Client: How does a nanobody grip a site that mixes exposed hydrophobic side chains, acidic groups and loop backbone? My target is 3-hydroxyacyl-[acyl-carrier-protein] dehydratase from Caldimonas brevitalea.

Target sequence: MPALLATPVLLVEQDGYNATAALDVHADEPVLSGHYPGFAVLPGVCVIDTVRRAAQLCRPADAQHGVFDTVESARFLEPVFPGDRMRITLRWEPGREGDGWRCTGAVTVEDGKVATIRLRYRVSEVCQ

Starting nanobody: QVQLVESGGGSVQAGGSLRLSCAASGKISGIAAMGWFRQAPGKEREGVAALRIRLGSAYYADSVKGRFTVSLDNAKNTVYLQMNSLKPEDTALYYCAALVVTGGYYVTASDYDYWGQGTQVTVSA

Structure prediction before any mutation:
Amino acid sequence: MPALLATPVLLVEQDGYNATAALDVHADEPVLSGHYPGFAVLPGVCVIDTVRRAAQLCRPADAQHGVFDTVESARFLEPVFPGDRMRITLRWEPGREGDGWRCTGAVTVEDGKVATIRLRYRVSEVCQ
Amino acid sequence: QVQLVESGGGSVQAGGSLRLSCAASGKISGIAAMGWFRQAPGKEREGVAALRIRLGSAYYADSVKGRFTVSLDNAKNTVYLQMNSLKPEDTALYYCAALVVTGGYYVTASDYDYWGQGTQVTVSA
């Protein structure tokens, strides 16, 4: 699936089940074209997709067969504007059902909380 | 239910200053950002400045950077736009707008949720 934002997510650091990633929101992102150049608010789905991309970069070794399943929850507290740097703090943990995984991404801008996104991963089913 | 009332518009010579006010009332607890927009005759509405309410971050159009300052008085629920070194091309109807973020799976962010009726700024050469 193509990324909603053209700017790549950068993995800043990773320590086991925890990681930090970042993305600079540029005003010239194609998704922001049209209404109020430079003042468009980043759509919430772009924030979610950014967290998903960050989570993909930092899967822990024992979640190596994990497949993204769904967004379990998304909570937004603040908008994201062009010019912002999204900082994503990610925590991986075992899923409630024992064989999957959950990744929670907390998104901040200038140390202020913007969103919390929780992702569910399931174990890949290999069929022959 | 958010109401926005702008004031402070008027006529001024180039090089002068004006201060616009936008008073917010109603269910204002969900307002995450407030912005100033303007529309000159025959032109599309454009963004001028925006302010995050909680973090205080301010954003400006390139054409006004260094001349305009946006600020907030939390006690009065009022956002200001200080406009210095005004130019004839700043002549426009200036609107205040508010963006509400209430949480959930999706926030469509194509436009601000509430708008004032506008205040006219006229800058003569």

Consultant: It must cover the greasy surface while giving buried polar groups partners to replace water. All structures and outcomes here are computed, with no experiment behind them. Numbering runs sequentially along each chain, without an antibody scheme.

Client: What do the binder mutations R52->V and G104->Y do?

Consultant: In CDR2, R52 forms salt bridges with target E78 and D84, hydrogen-bonds to P79's backbone and touches F81. In CDR3, G104 grazes target A74, R75 and F76. The variant comes out behind in the prediction. Valine touches P79 and F81 without the polar bonds, a likely cost, and tyrosine adds little.

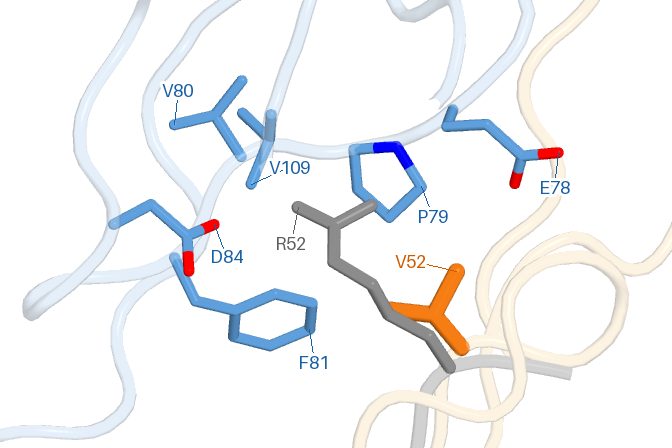
R52->V near target E78, P79 and D84, with the old side chain gray, the new orange and the target blue. Here and below, any dashes link polar atoms that lie close in one sampled model; a bond that most other predictions lack is treated as absent in the text.

Client: And S57->R with V101->L?

Consultant: S57 in CDR2 hydrogen-bonds to target E110, and V101 in CDR3 rests against target F76 and L77. The predicted effect is neutral, so the start remains the working design. Arginine pairs with E110 and leucine also reaches target E78, but these contacts bring no evident gain.

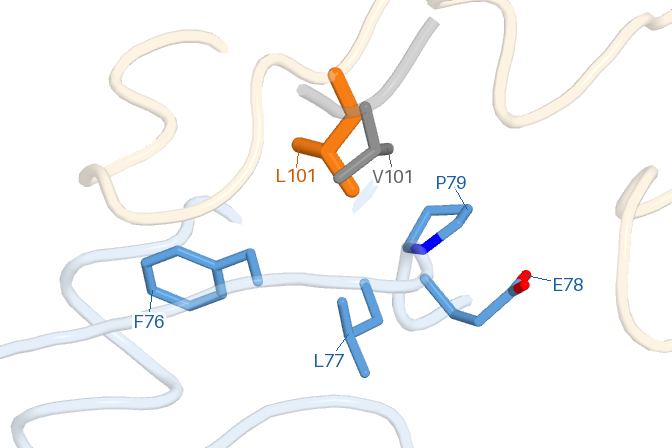
V101->L beside target F76, L77 and E78.

Client: What about Y59->R with Y112->W?

Consultant: Y59 in CDR2 touches target F81 and hydrogen-bonds to D84, while Y112 in CDR3 skims target F39 and F81. This variant comes out ahead in the prediction and becomes the working design. Arginine makes a salt bridge with D84 and bonds to the target backbone at G38 and P82. Tryptophan covers target V41 and F81 and bonds to F39's backbone. Both combine packing with polar bonds, so either could be responsible.

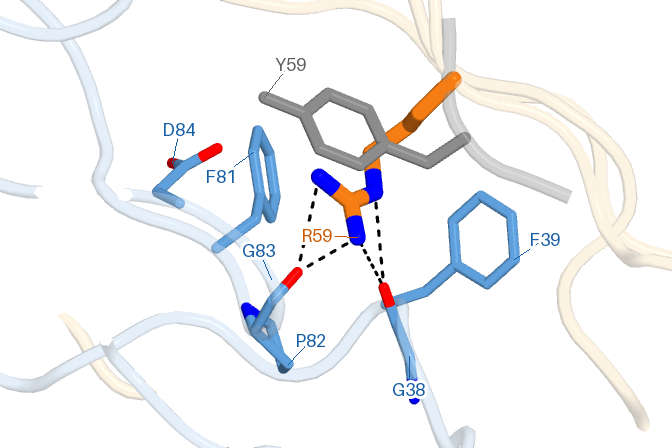
Y59->R among target G38, F39, P82 and D84.

Client: How does R52->F with Y106->R fare?

Consultant: R52 now pairs with target D84 and E110, and Y106 in CDR3 leans on target F76. The predicted effect is strongly negative. Phenylalanine contacts target P79 and F81 but cannot balance the acids, which probably hurts, and the new arginine only brushes target P43.

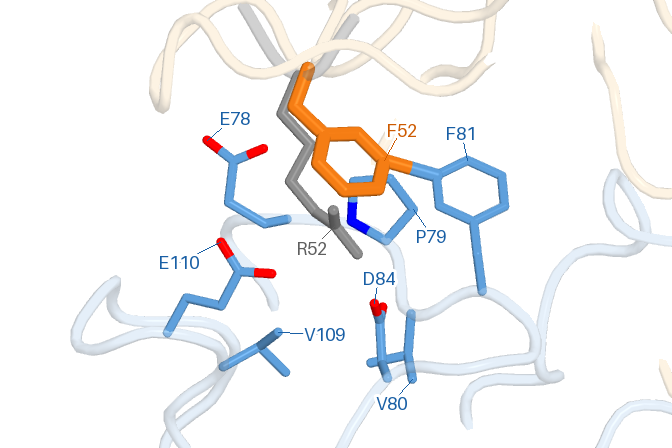
R52->F near target P79, F81, D84 and E110.

Client: Suppose we take R59->V and W112->V?

Consultant: Both old residues touch target F81 and bond to loop backbone, with R59 also pairing with target D84. The variant is far inferior by the score. V59 retains only F81, and V112 has no stable partner, suggesting that valine lacks the necessary reach and hydrogen-bond donors.

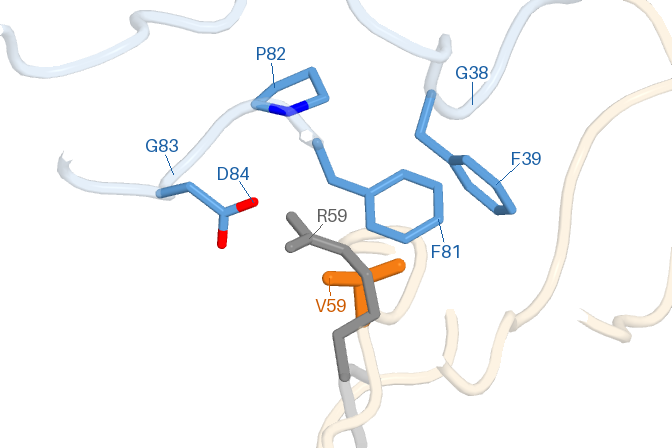
R59->V beside target F39, F81 and D84.

Client: What happens with Y106->S and S110->N?

Consultant: Y106 contacts target F76, while S110 in CDR3 lightly meets target V41 and P43. The prediction comes out level. Serine hardly reaches target G44, but asparagine bonds to target V31's backbone and touches P43, perhaps offsetting the lost ring.

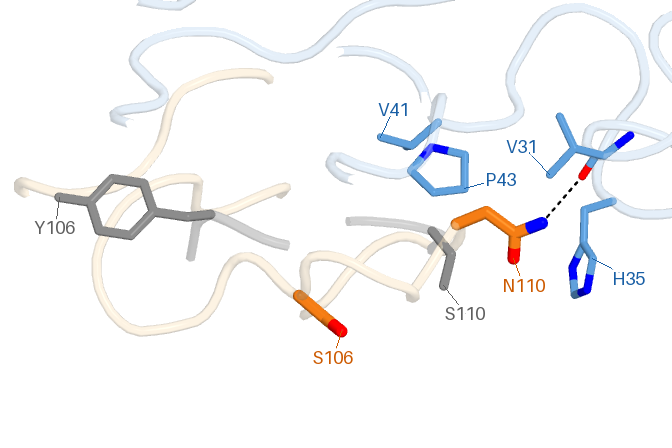
Y106->S and S110->N near target V31 and P43, with the old binder overlaid on the new pose.

Client: And Y105->W with Y106->D?

Consultant: Both CDR3 tyrosines meet target F76, Y105 only faintly. The variant is about equal by the score. Tryptophan settles against target I48, V71 and A74, while aspartate finds no lasting contact, so gain and loss may cancel.

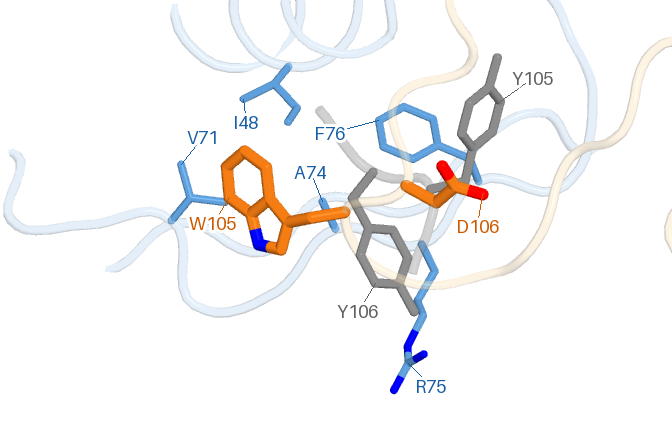
Y105->W and Y106->D with target I48, V71, A74 and F76.

Client: What of R52->F with R54->I?

Consultant: R52 holds target D84, E110 and the P79 backbone, while its CDR2 neighbor R54 grazes target L77 and E78. The variant comes out far behind in the prediction. Its placement is too uncertain to read contacts from, though removing positive charges beside an acidic patch is a plausible cause.

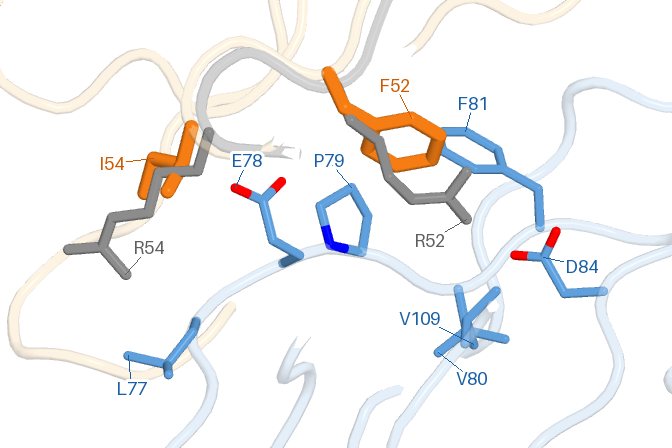
R52->F and R54->I with target L77, E78 and D84.

Client: And R52->F with Y105->R?

Consultant: R52 has those same partners, and Y105 skims target F76. The predicted effect is heavily negative. Phenylalanine keeps only target F81, and position 105 stays marginal. Losing R52 is the likeliest common cause across these variants, although it never changes alone.

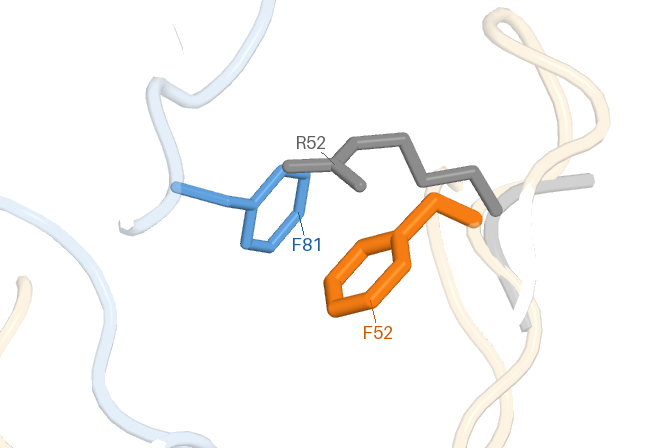
R52->F beside target F81, with the old binder superposed on the new pose.

Client: How about A33->Y with R54->H?

Consultant: A33 in CDR1 sits against target P79, and R54 lies loosely by target L77 and E78. By the score, this is greatly inferior. Tyrosine adds target F81 and histidine touches E78, but binder L55, V107 and W112 each lose packing. The bulky tyrosine may displace its neighbors.

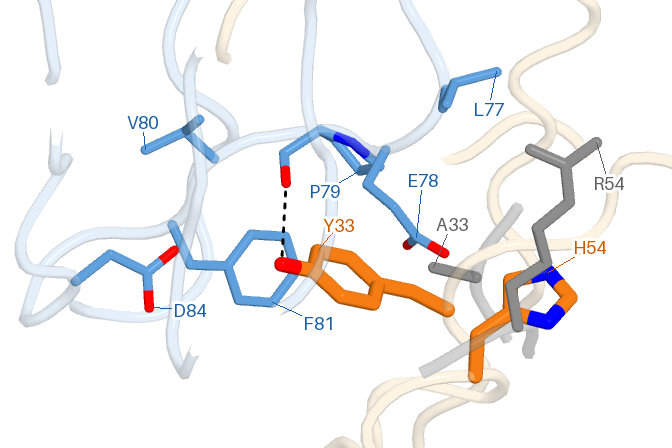
A33->Y and R54->H near target E78, P79 and F81.

Client: What follows from V101->W and Y106->M?

Consultant: Both old residues touch target F76, and V101 also meets L77. The predicted effect is negative. Tryptophan spreads over target F76, E78 and P79, while methionine reaches V41 and P43. Binder V107 and W112 lose packing, but other bonds form, so the contacts give no clear explanation.

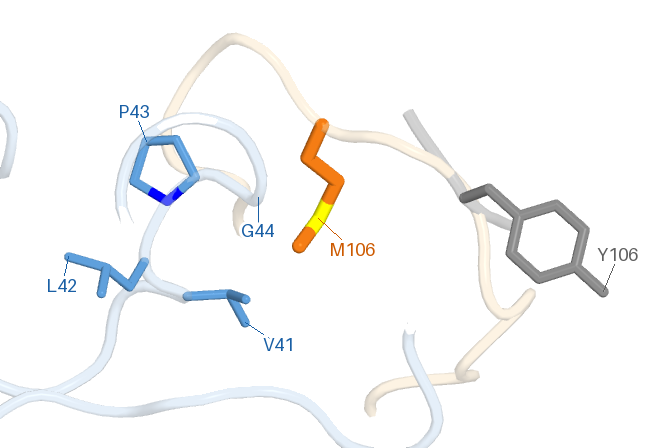
Y106->M near target V41, P43 and G44, with the old binder overlaid on the new pose.

Client: And A50->G with Y105->F?

Consultant: A50 in CDR2 touches target F39, and Y105 brushes target F76. The prediction is essentially unchanged, and the working design stays. Glycine loosens the F39 contact and phenylalanine remains peripheral, so the deleted methyl and hydroxyl seem to matter little.

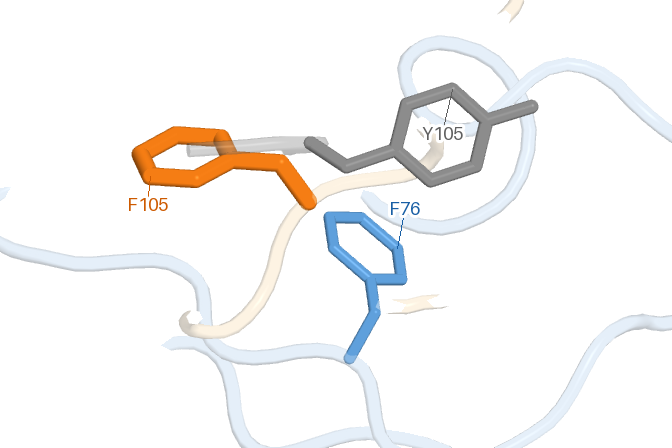
Y105->F beside target F76.

Client: What about A33->V with V107->P?

Consultant: A33 meets target P79, while V107 in CDR3 makes backbone hydrogen bonds with target G44 and V45. The variant is superior by the score and becomes the working design. V33 covers both P79 and F81 on the target, and binder R52 and R54 gain salt bridges to target E78. Proline has no steady contact. Modest bulk at 33 may fit well, or proline may help shape the loop.

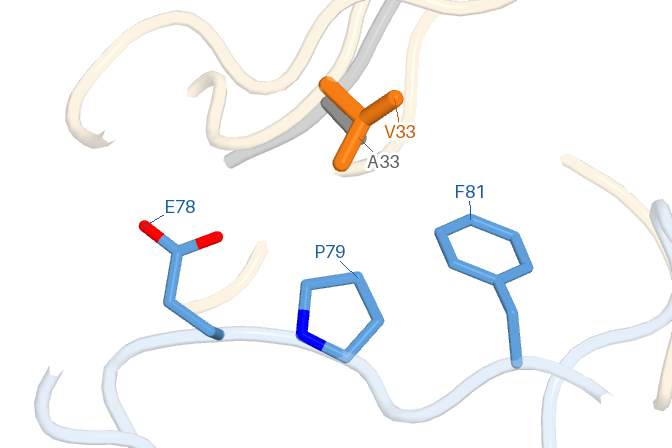
A33->V against target P79 and F81.

Client: And L55->F with L99->V?

Consultant: L55 in CDR2 touches target E78 and G112, and L99 in CDR3 touches target V41, P79 and F81. The predicted effect is positive, and both mutations join the working design. Phenylalanine extends to target E110, which binder R52 pairs with again, while valine gives up F81. The broader ring plausibly helps, though its share is not isolated.

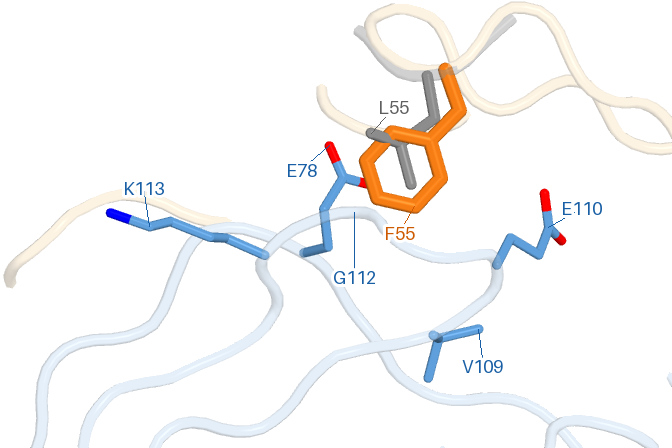
L55->F near target E78, E110 and G112.

Client: How do R59->Y and Y106->E compare?

Consultant: R59 pairs with target D84 and bonds to P82's backbone. Y106 now nestles among target V41, P43, G44, F76 and P79, bonding to the L42 and V80 backbones. The variant comes out behind in the prediction. Y59 trades the salt bridge for a hydrogen bond, and glutamate largely abandons the hydrophobic pocket. Either loss could account for it.

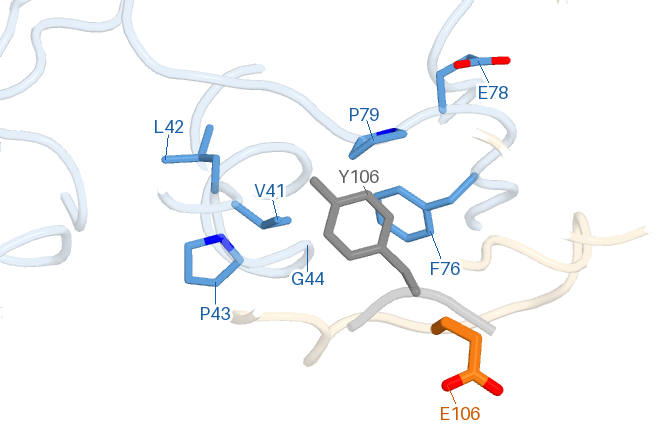
Y106->E among target V41, P43, F76 and P79.

Client: And R59->V with S110->A?

Consultant: Besides those bonds, R59 lies against target F39 and F81. S110 now hydrogen-bonds to target V41's backbone through both side chain and main chain. The variant is inferior by the score. Valine keeps only F39, while alanine retains the main-chain bond and touches target H35. The lost polar bonds probably explain the decline.

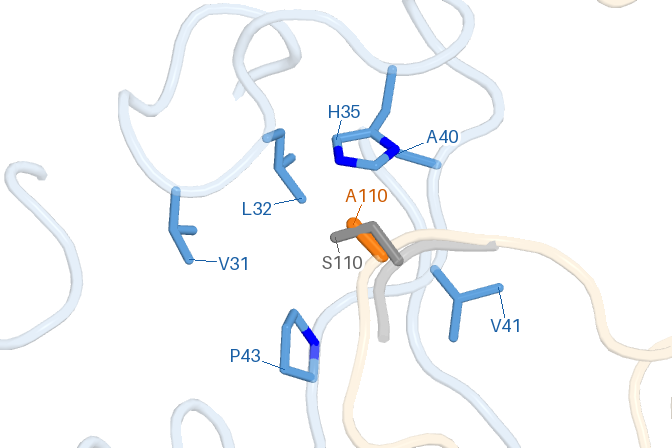
S110->A near target H35 and V41.

Client: Which design is best overall?

Consultant: The working design carrying A33->V, L55->F, Y59->R, L99->V, V107->P and Y112->W comes out far ahead of the start in the prediction, with a confidently modelled interface.

Its sequence: QVQLVESGGGSVQAGGSLRLSCAASGKISGIAVMGWFRQAPGKEREGVAALRIRFGSARYADSVKGRFTVSLDNAKNTVYLQMNSLKPEDTALYYCAAVVVTGGYYPTASDWDYWGQGTQVTVSA

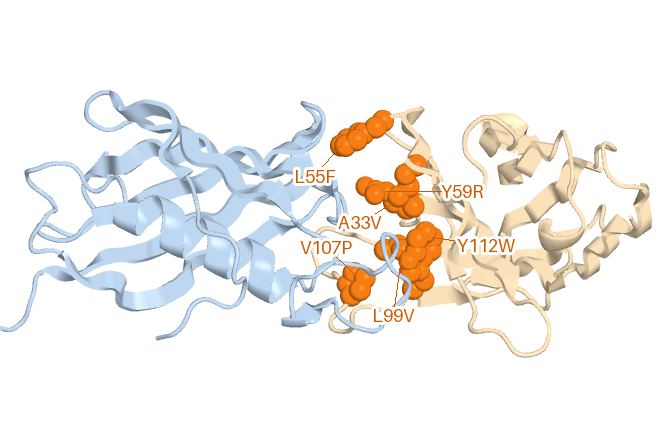
The whole final complex, with the target pale blue, the binder pale orange and the changed side chains as orange spheres.

Client: So what does this target want from a binder?

Consultant: The predictions favor arginines at binder 52 and 59, answering the target's acidic E78, D84 and E110 while bonding to its backbone, with binder R54 in support. They favor compact hydrophobic residues at 33, 99 and 101 around target P79, and a ring at 55. In CDR3, they favor aromatics that also donate hydrogen bonds: W112, and Y106 once it sits in its pocket. Position 105 appears more tolerant.

They disfavor hydrophobic replacements for R52, valine at 59 or 112, and probably large rings at 33 or 101. Because the mutations all come in pairs, each single-position preference remains an inference.